The target was a bacterial NlpC/P60 family protein, or possibly one domain of it.

Target sequence: MQAVEGAKVDYKDDFSNVRPGDLLFFGEKKISHVAISLGGKDYIHQSGDVHINSFDPNTQNYNEKNHKKLKAVRRFF

Starting antibody Fv, numbered sequentially along each chain: VH: EVQLQQSGAELVKPGASVKLSCKASGYSSIFSSIHWVKQRPGRGLEWIGRILPLFGRTKYNEKFKSKATLTVDKPSSTAYMQLSSLTSEDSAVYYCARQELLSPYFEFYWGQGTTLTVSS VL: QAVVTQESALTTSPGETVTLTCRSSTGVVEDDFFTNWVQEKPDHLFTGLIGGFNNRIPGVPARFSGSLIGNKAALTITGAQTEDEAIYFCALLVDIVTVFGGGTKLTVL

Modelled complex:
Amino acid sequence: MQAVEGAKVDYKDDFSNVRPGDLLFFGEKKISHVAISLGGKDYIHQSGDVHINSFDPNTQNYNEKNHKKLKAVRRFF
Amino acid sequence: EVQLQQSGAELVKPGASVKLSCKASGYSSIFSSIHWVKQRPGRGLEWIGRILPLFGRTKYNEKFKSKATLTVDKPSSTAYMQLSSLTSEDSAVYYCARQELLSPYFEFYWGQGTTLTVSS
Amino acid sequence: QAVVTQESALTTSPGETVTLTCRSSTGVVEDDFFTNWVQEKPDHLFTGLIGGFNNRIPGVPARFSGSLIGNKAALTITGAQTEDEAIYFCALLVDIVTVFGGGTKLTVL
């Protein structure tokens, strides 16, 4: 847990600290899915095809399942 | 299937610069992390840095920060590493390795390596 | 600066189970995303074995498995084969940079 904190992004409720290129890790017990942030609440990932989704519940591309499974945001670049 | 094709062997003089390439075939590589690794006999493997092609963002091993510059050309799916102010300590085999970021296996694929010889 | 330590050499026999370990000098192993294991065979032939989150890379024999045990990453070969004689490197993520271990020479006799 301590070793990952150097890369960890505190994404807060509004995702204001999330930058383009940050990695988003989704899962329940295990990480099962990863996305690349486009900055803020928008992200690109692959679920069959490549998709752009959002954490903003007021958008058409909001994905509630992914939002509930978000476990970590990490900055490796 | 993803294959990584690295540029051919280089023989260069001290003080020069060289630019090594790593081309991905198959699907677009912009959703990957491209890593560069140095191998010398008896010295094991040294990680030089990585680049995210989507945004051109980089992270370097501090040891190599003044030596190596990582770039990408997205249209050609080609990553580059430029090594500057070459010395005999830079003689090595250099690998690129591609980590698939959006794959369910998060797999790494390695290039075949490029031998760099720095000699007077 | 972190050092990643592997056994310098191990000897096993065909059919035996052998475990290679990989430890950071800081005593902490990051989550598995950039932690990986690679096999080097003669003429600088590198083959990825274990990718992020201990996923076995497609095409790699099922006898290879990766794990995290306490503060170490481990590669287990269950039922070693003579063709598994090689040098095995781990890479760990330490404070957002990747650090390779020194490699383990595995001999299968």
């Amino acid at each position: 847990m301590q070793a990952v904190e150097g890369a960890k992004v505190d994404y807060k409720d509004d995702f204001s600290n999330v930058r383009p290129g940050d990695l988003l890790f989704f899962g329940e017990k295990k990480i099962s899915h990863v996305a690349i942030s486009l900055g803020g609440k928008d992200y690109i990932h692959q679920s069959g095809d490549v998709h752009i989704n959002s954490f903003d519940p007021n958008t058409q591309n909001y994905n509630e399942k992914n939002h509930k499974k978000l476990k970590a945001v990490r900055r490796f670049f | 299937e993803v294959q990584l094709q690295q540029s051919g062997a280089e023989l260069v003089k001290p003080g020069a610069s060289v630019k090594l390439s790593c081309k991905a075939s198959g699907y677009s590589s912009i959703f990957s992390s491209i890593h560069w690794v140095k191998q010398r006999p008896g010295r094991g493997l040294e990680w030089i840095g990585r680049i995210l092609p989507l945004f051109g963002r980089t992270k370097y091993n501090e040891k190599f920060k003044s030596k190596a510059t990582l770039t990408v050309d997205k249209p050609s799916s080609t990553a580059y590493m430029q090594l500057s102010s070459l010395t005999s300590e830079d003689s090595a085999v250099y690998y690129c390795a591609r980590q698939e970021l959006l794959s369910p296996y998060f797999e790494f694929y390695w290039g075949q390596g490029t031998t760099l010889t720095v000699s007077s | 600066q972190a050092v990643v330590t592997q056994e310098s050499a191990l000897t096993t026999s065909p059919g035996e189970t052998v475990t290679l370990t990989c430890r950071s000098s800081t005593g902490v192993v990051e989550d598995d995303f950039f932690t990986n294991w690679v096999q080097e065979k003669p003429d600088h032939l590198f083959t990825g074995l274990i990718g992020g989150f201990n996923n076995r890379i497609p095409g790699v024999p099922a006898r290879f498995s990766g794990s995290l045990i306490g503060n170490k990453a481990a590669l287990t070969i269950t039922g070693a084969q003579t063709e598994d004689e090689a040098i095995y490197f781990c890479a760990l993520l330490v404070d957002i940079v990747t650090v390779f271990g020194g490699g383990t020479k595995l001999t299968v006799l």

All structures and binding outcomes reported here were predicted by a model, and none was measured.

The first design, VH L54D/VL E30Q, was predicted to fall far behind its parent (the best design so far, here the starting Fv). VH L54 in CDR-H2 had rested against target I36, whereas aspartate made no lasting contact. VL Q30 in CDR-L1 only grazed target E5. The binder shifted, losing contacts with target V50, F76 and F77. Placing a charge beside a hydrophobic strand residue was a plausible cause, although the mutations were not tested separately.

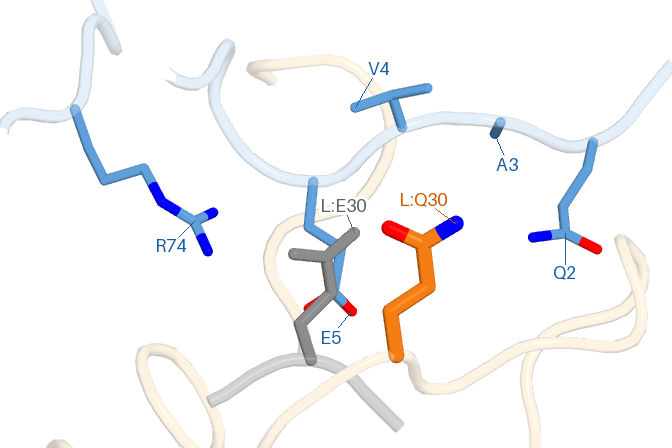
VL E30Q near target Q2, A3, V4, E5 and R74, with the old side chain in gray, the new one in orange and target residues in blue. Dashes in these pictures mark polar contacts in a single prediction; the text goes by what most predictions agree on, which may be fewer bonds.

The VH F31L/VL I96L design roughly maintained the parent's predicted affinity. In CDR-H1, the smaller VH L31 kept the phenylalanine's contacts with target I44 and V50 but no longer reached I36. In CDR-L3, VL residue 96 moved from target A7 to F76. Both positions remained hydrophobic, which may explain why these changes and a few losses nearby were tolerated. The parent was retained.

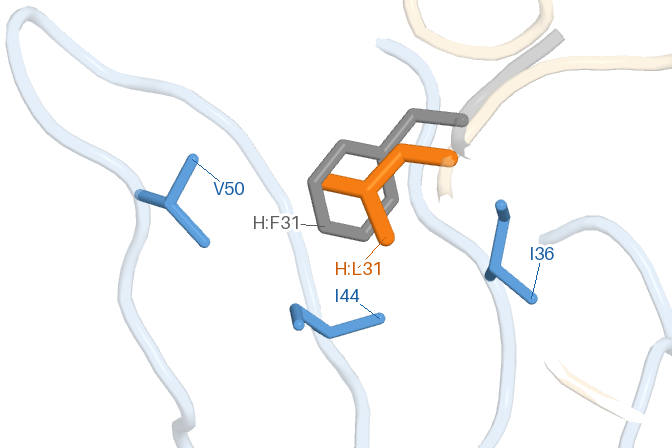
VH F31L with target I36, I44 and V50.

For VH R57L/VL I96V, predicted binding improved relative to the parent. VH R57 in CDR-H2 had hydrogen-bonded to the backbone of target P20 and lain against F77. Leucine gave up the hydrogen bond but kept the ring contact, while VL V96 touched target A7 as isoleucine had. An uncharged side chain may have suited the surface of F77, but neither mutation could be credited alone. This design became the parent.

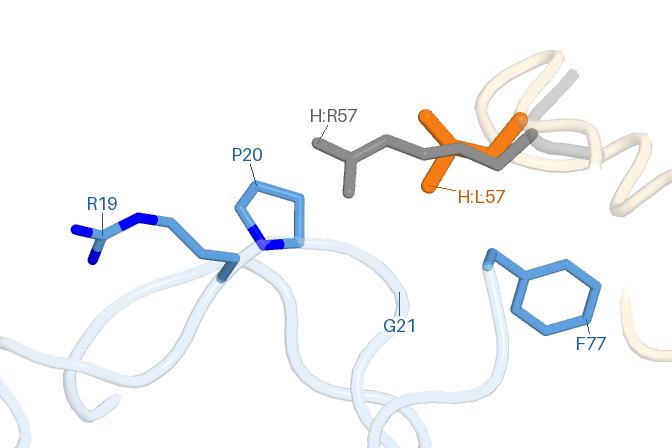
VH R57L with target R19, P20, G21 and F77.

With VL V96R, the modelled affinity rose. Valine had contacted only target A7, whereas the longer arginine also reached G6 and R75. Elsewhere, VH H35 and VH L101 gained contacts with target F76, and VL E30 formed a salt bridge with target K8, although VH S33 drew back from F77. The broader interface apparently outweighed any repulsion between the new arginine and target R75. The mutation was carried forward into the new parent.

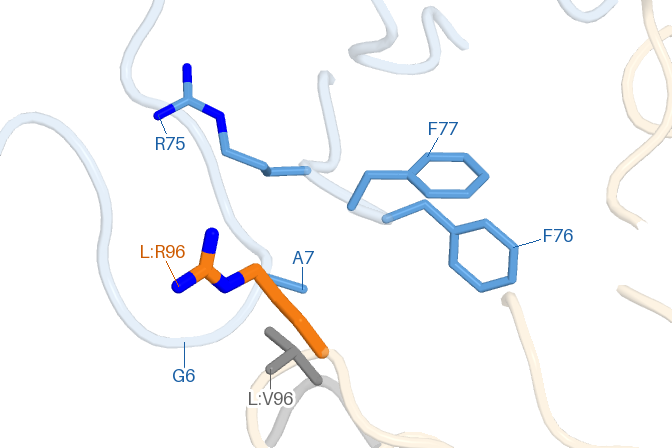
VL V96R with target G6, A7, R75, F76 and F77.

After VH F31L alone, the predicted interface was about as stable as before. Leucine held target I36 and I44 but lost V50. Together with the earlier double mutant, this suggested that the hydrophobic patch did not require an aromatic ring. The mutation was not kept.

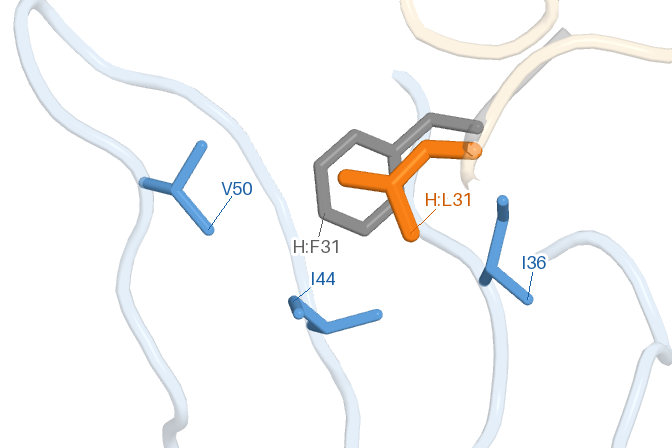
VH F31L beside target I36, I44 and V50.

VH S33A yielded a binder computed to be equivalent to the parent. Serine and alanine at this CDR-H1 position both only brushed target F76 and F77, so the hydroxyl appeared to contribute little. The parent was unchanged.

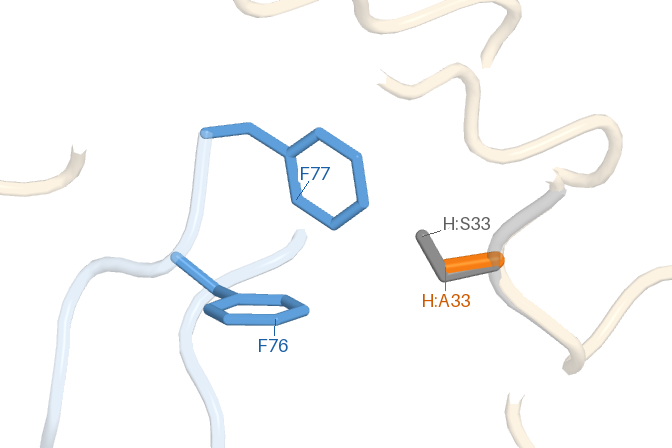
VH S33A with target F76 and F77.

The VH R50L/VH F106L design was expected to come out behind the parent. Leucine at VH 50 in CDR-H2 still lay against target F76 and F77 but could not reproduce the arginine's hydrogen bond to the F76 backbone. In CDR-H3, VH L106 retained target F25 and lost V34. VL R96 gained backbone hydrogen bonds to target G6 and F77, but the contacts of VH H35 and VH L101 with F76 disappeared, as did the salt bridge to K8. Either mutation could have been responsible, and both were discarded.

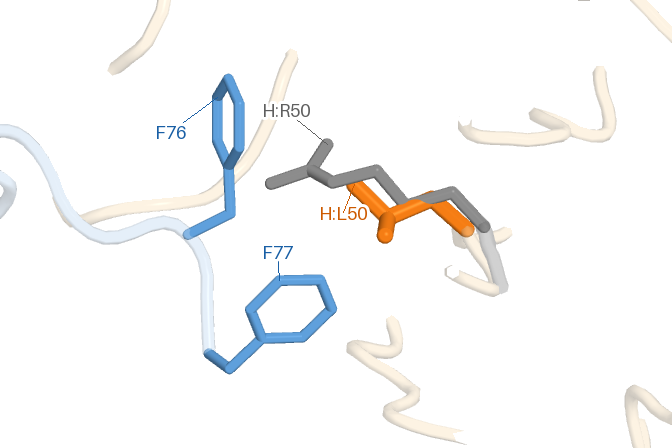
VH R50L with target F76 and F77.

The predicted affinity of the VH I30T/VL F33H variant was essentially unchanged. VH residue 30 made no persistent contact in either form. VL F33 in CDR-L1 had covered target F25, A72 and R74, and the more polar histidine engaged none of them. The salt bridge to target K8 and some packing around F76 were also lost. New contacts may have compensated, as VL D32 paired with target R74, VL F53 reached V34 and VH F106 reached F76. The parent was retained.

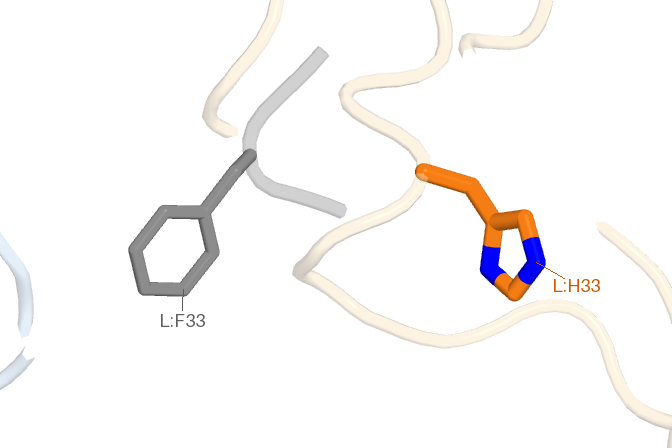
VL F33H, with the old binder superimposed on the new pose and no target residue near enough to be drawn.

For VH L52F, predicted binding deteriorated sharply. The CDR-H2 leucine had contacted target F77. Phenylalanine kept that contact and added I36, while VH L101 lost its contact with target L23. The larger ring may have crowded the neighboring CDR-H3, although the contacts alone did not explain the size of the loss. The mutation was rejected.

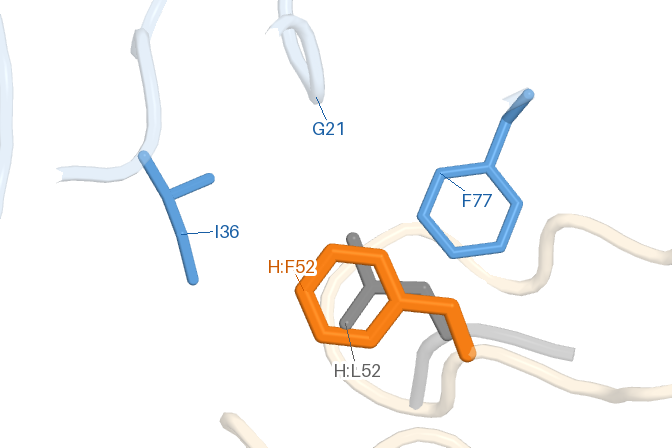
VH L52F with target G21, I36 and F77.

With VH S29F, the computed affinity stayed about where it was. Neither side chain at this CDR-H1 position engaged the target, so the added hydrophobic surface had no partner. The mutation was not adopted.

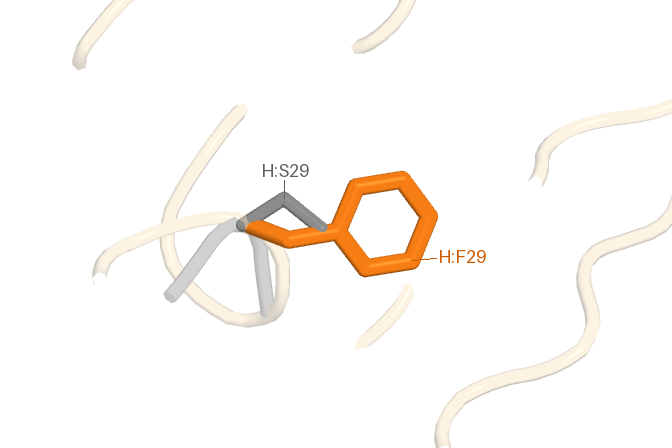
VH S29F, with no target residue close enough to be drawn.

The interface after VH L102V/VL F34Y was predicted to be less stable. In CDR-H3, the shorter VH V102 kept target A35 and I36 but exchanged H45 for V34. VL F34 in CDR-L1 had spanned target L23, F25, R74 and F76, whereas tyrosine retained only R74 and F76. VH F31 gained target H45 and Q46, and VH H35 lost F76. The tyrosine hydroxyl may have fitted poorly beside L23 and F25, but its effect could not be separated from that of the valine. Neither mutation was kept.

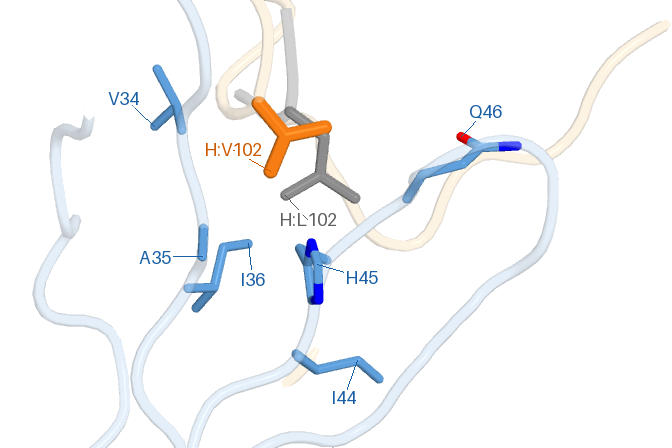
VH L102V with target V34, A35, I36, I44, H45 and Q46.

VH Y27F gave a binder on a par with the parent in modelled affinity. The CDR-H1 tyrosine had only skimmed target Q46, and removing its hydroxyl ended that marginal contact at no apparent cost. The parent was again retained.

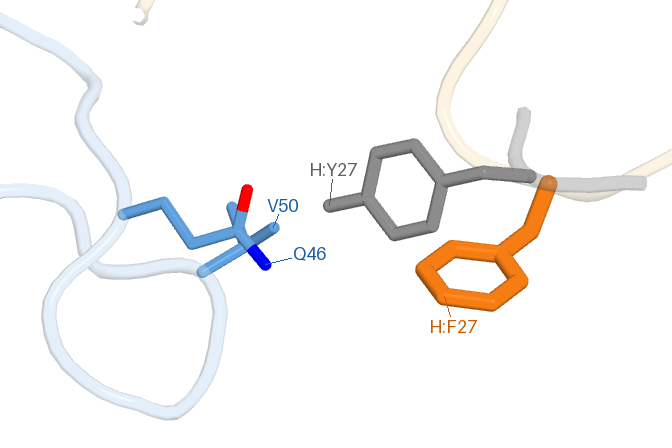
VH Y27F with target Q46 and V50.

The VH L54F/VH L57T design was predicted to fall far behind the parent. VH L54 had lightly touched target I36 and I44, but phenylalanine contacted L38 instead. Threonine at VH 57 lost the leucine's contact with target F77. The binder changed position, and although VL F33 reached target F76, VH H35 and VH R50 both lost hold of it, including the backbone hydrogen bond. Both designs that replaced VH L54 had thus moved on the target, suggesting a role for this leucine in seating CDR-H2, though each carried a second mutation. This design was discarded.

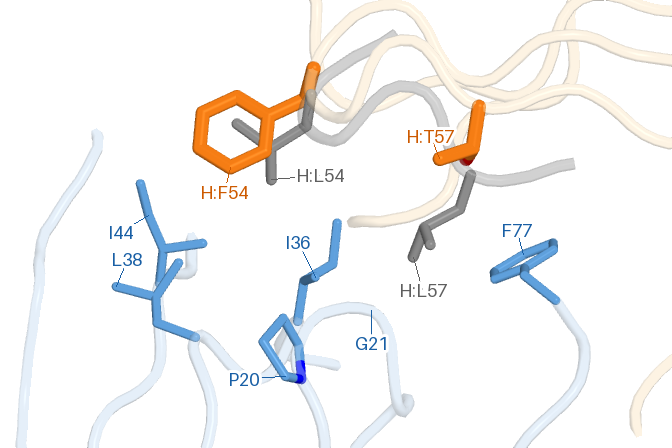
VH L54F/VH L57T with target P20, G21, I36, L38, I44 and F77.

The VH S103T variant maintained the parent's predicted affinity. Both serine and threonine at this CDR-H3 position made only glancing contact with target V34, so the extra methyl group seemed to add little. It was not carried forward.

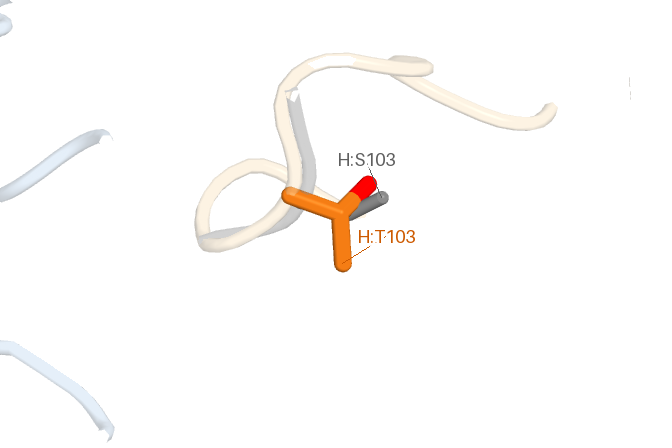
VH S103T, with no target residue within drawing distance.

For VH R50V/VH K59S, computed binding weakened relative to the parent. VH V50 still touched target F77 but lost both the packing and the backbone hydrogen bond at F76. VH K59 had lain along target F77, whereas serine scarcely reached the terminal rings. VH H35 and VH L101 also lost target F76, and the salt bridge to K8 broke. Shortening both side chains probably left the target's C-terminus less well enclosed. The parent was kept.

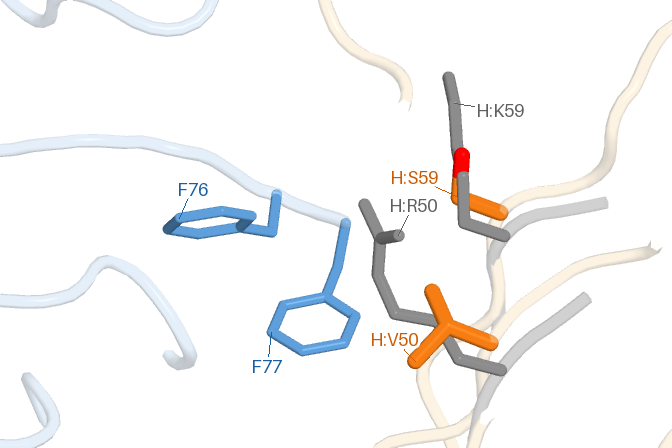
VH R50V/VH K59S with target F76 and F77.

With VL R96L, the predicted affinity fell. Leucine removed the like-charge pairing with target R75, kept A7 and R75, and exchanged G6 for F76. However, VH H35 lost target F76, VH K59 lost F77 and VL E30 lost K8. VL L93 took up target G6, while VL D31 moved close to the similarly charged target E5. Arginine had now outperformed both valine and leucine, possibly because it supported a better arrangement of the surrounding contacts, and it was retained.

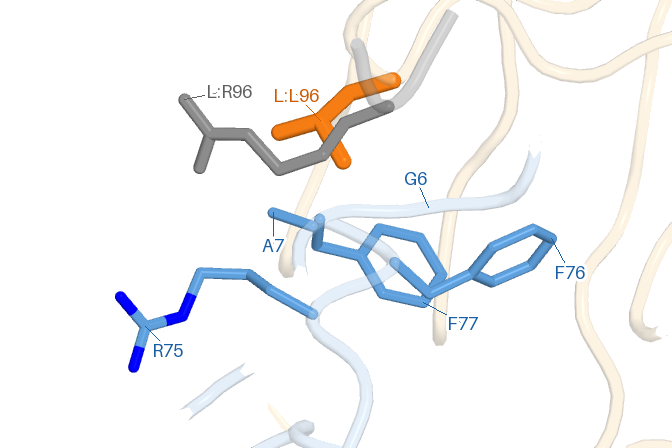
VL R96L with target G6, A7, R75, F76 and F77.

After VH R50S/VH L57Y, the modelled interface was much less stable. VH Y57 contacted target P20 and F77 and restored a hydrogen bond to the P20 backbone. VH S50 kept target F77 but lost the packing and hydrogen bond at F76. The VH H35 contact with F76 and the salt bridge to target K8 also disappeared. Every replacement of VH R50 had removed its hydrogen bond and lowered predicted binding, which pointed to this arginine as an anchor, although none was tested alone. Both mutations were rejected.

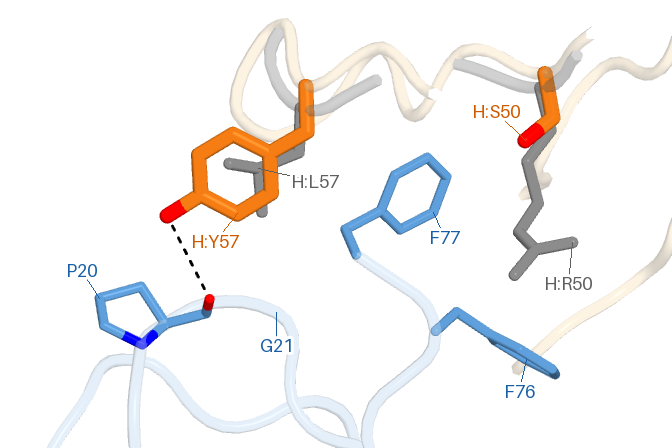
VH R50S/VH L57Y with target P20, G21, F76 and F77.

The best design overall carried VH R57L/VL I96R, the latter reached by way of valine. It was predicted to bind far better than the starting Fv, and its interface was modelled with confidence.

Final sequence: VH: EVQLQQSGAELVKPGASVKLSCKASGYSSIFSSIHWVKQRPGRGLEWIGRILPLFGLTKYNEKFKSKATLTVDKPSSTAYMQLSSLTSEDSAVYYCARQELLSPYFEFYWGQGTTLTVSS VL: QAVVTQESALTTSPGETVTLTCRSSTGVVEDDFFTNWVQEKPDHLFTGLIGGFNNRIPGVPARFSGSLIGNKAALTITGAQTEDEAIYFCALLVDRVTVFGGGTKLTVL

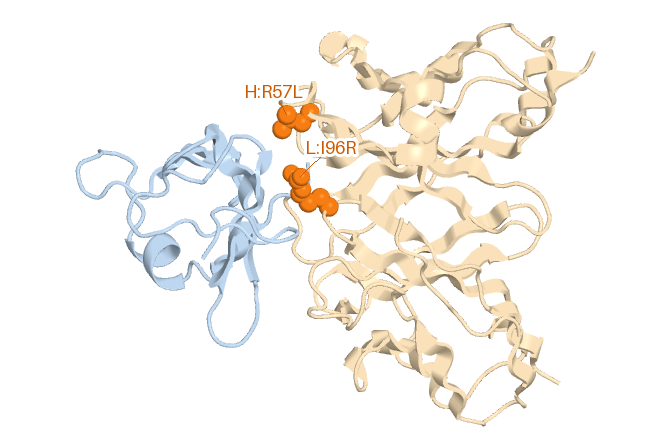
The final complex, with the target in pale blue, the binder in pale orange and side chains differing from the start as orange spheres.

Overall, the predictions favored a binder that enclosed the target's C-terminal F76 and F77. The preferred arrangement had an arginine at VH 50 to hydrogen-bond to the F76 backbone, and leucines at VH 52 and VH 57 against F77, supported by VH H35, VH K59, VH L101 and VL L93. The target's hydrophobic strand residues, including L23, F25, V34, I36, L38 and I44, were met by nonpolar side chains: leucine at VH 54, 101 and 102, phenylalanine at VH 55, VH 106, VL 34 and VL 53, and either residue at VH 31. Near target G6, A7 and R75, arginine at VL 96 was favored over valine or leucine despite the neighboring positive charge, while acidic VL E30 and VL D31 paired with target K8 and R74.

The predictions argued most directly against phenylalanine at VH 52. On the evidence of paired mutations, they also disfavored shortening VH R50, adding charge or bulk at VH 54, and combining valine at VH 102 with tyrosine at VL 34. The changes tried at the peripheral positions VH 27, 29, 30, 33 and 103 offered no predicted gain.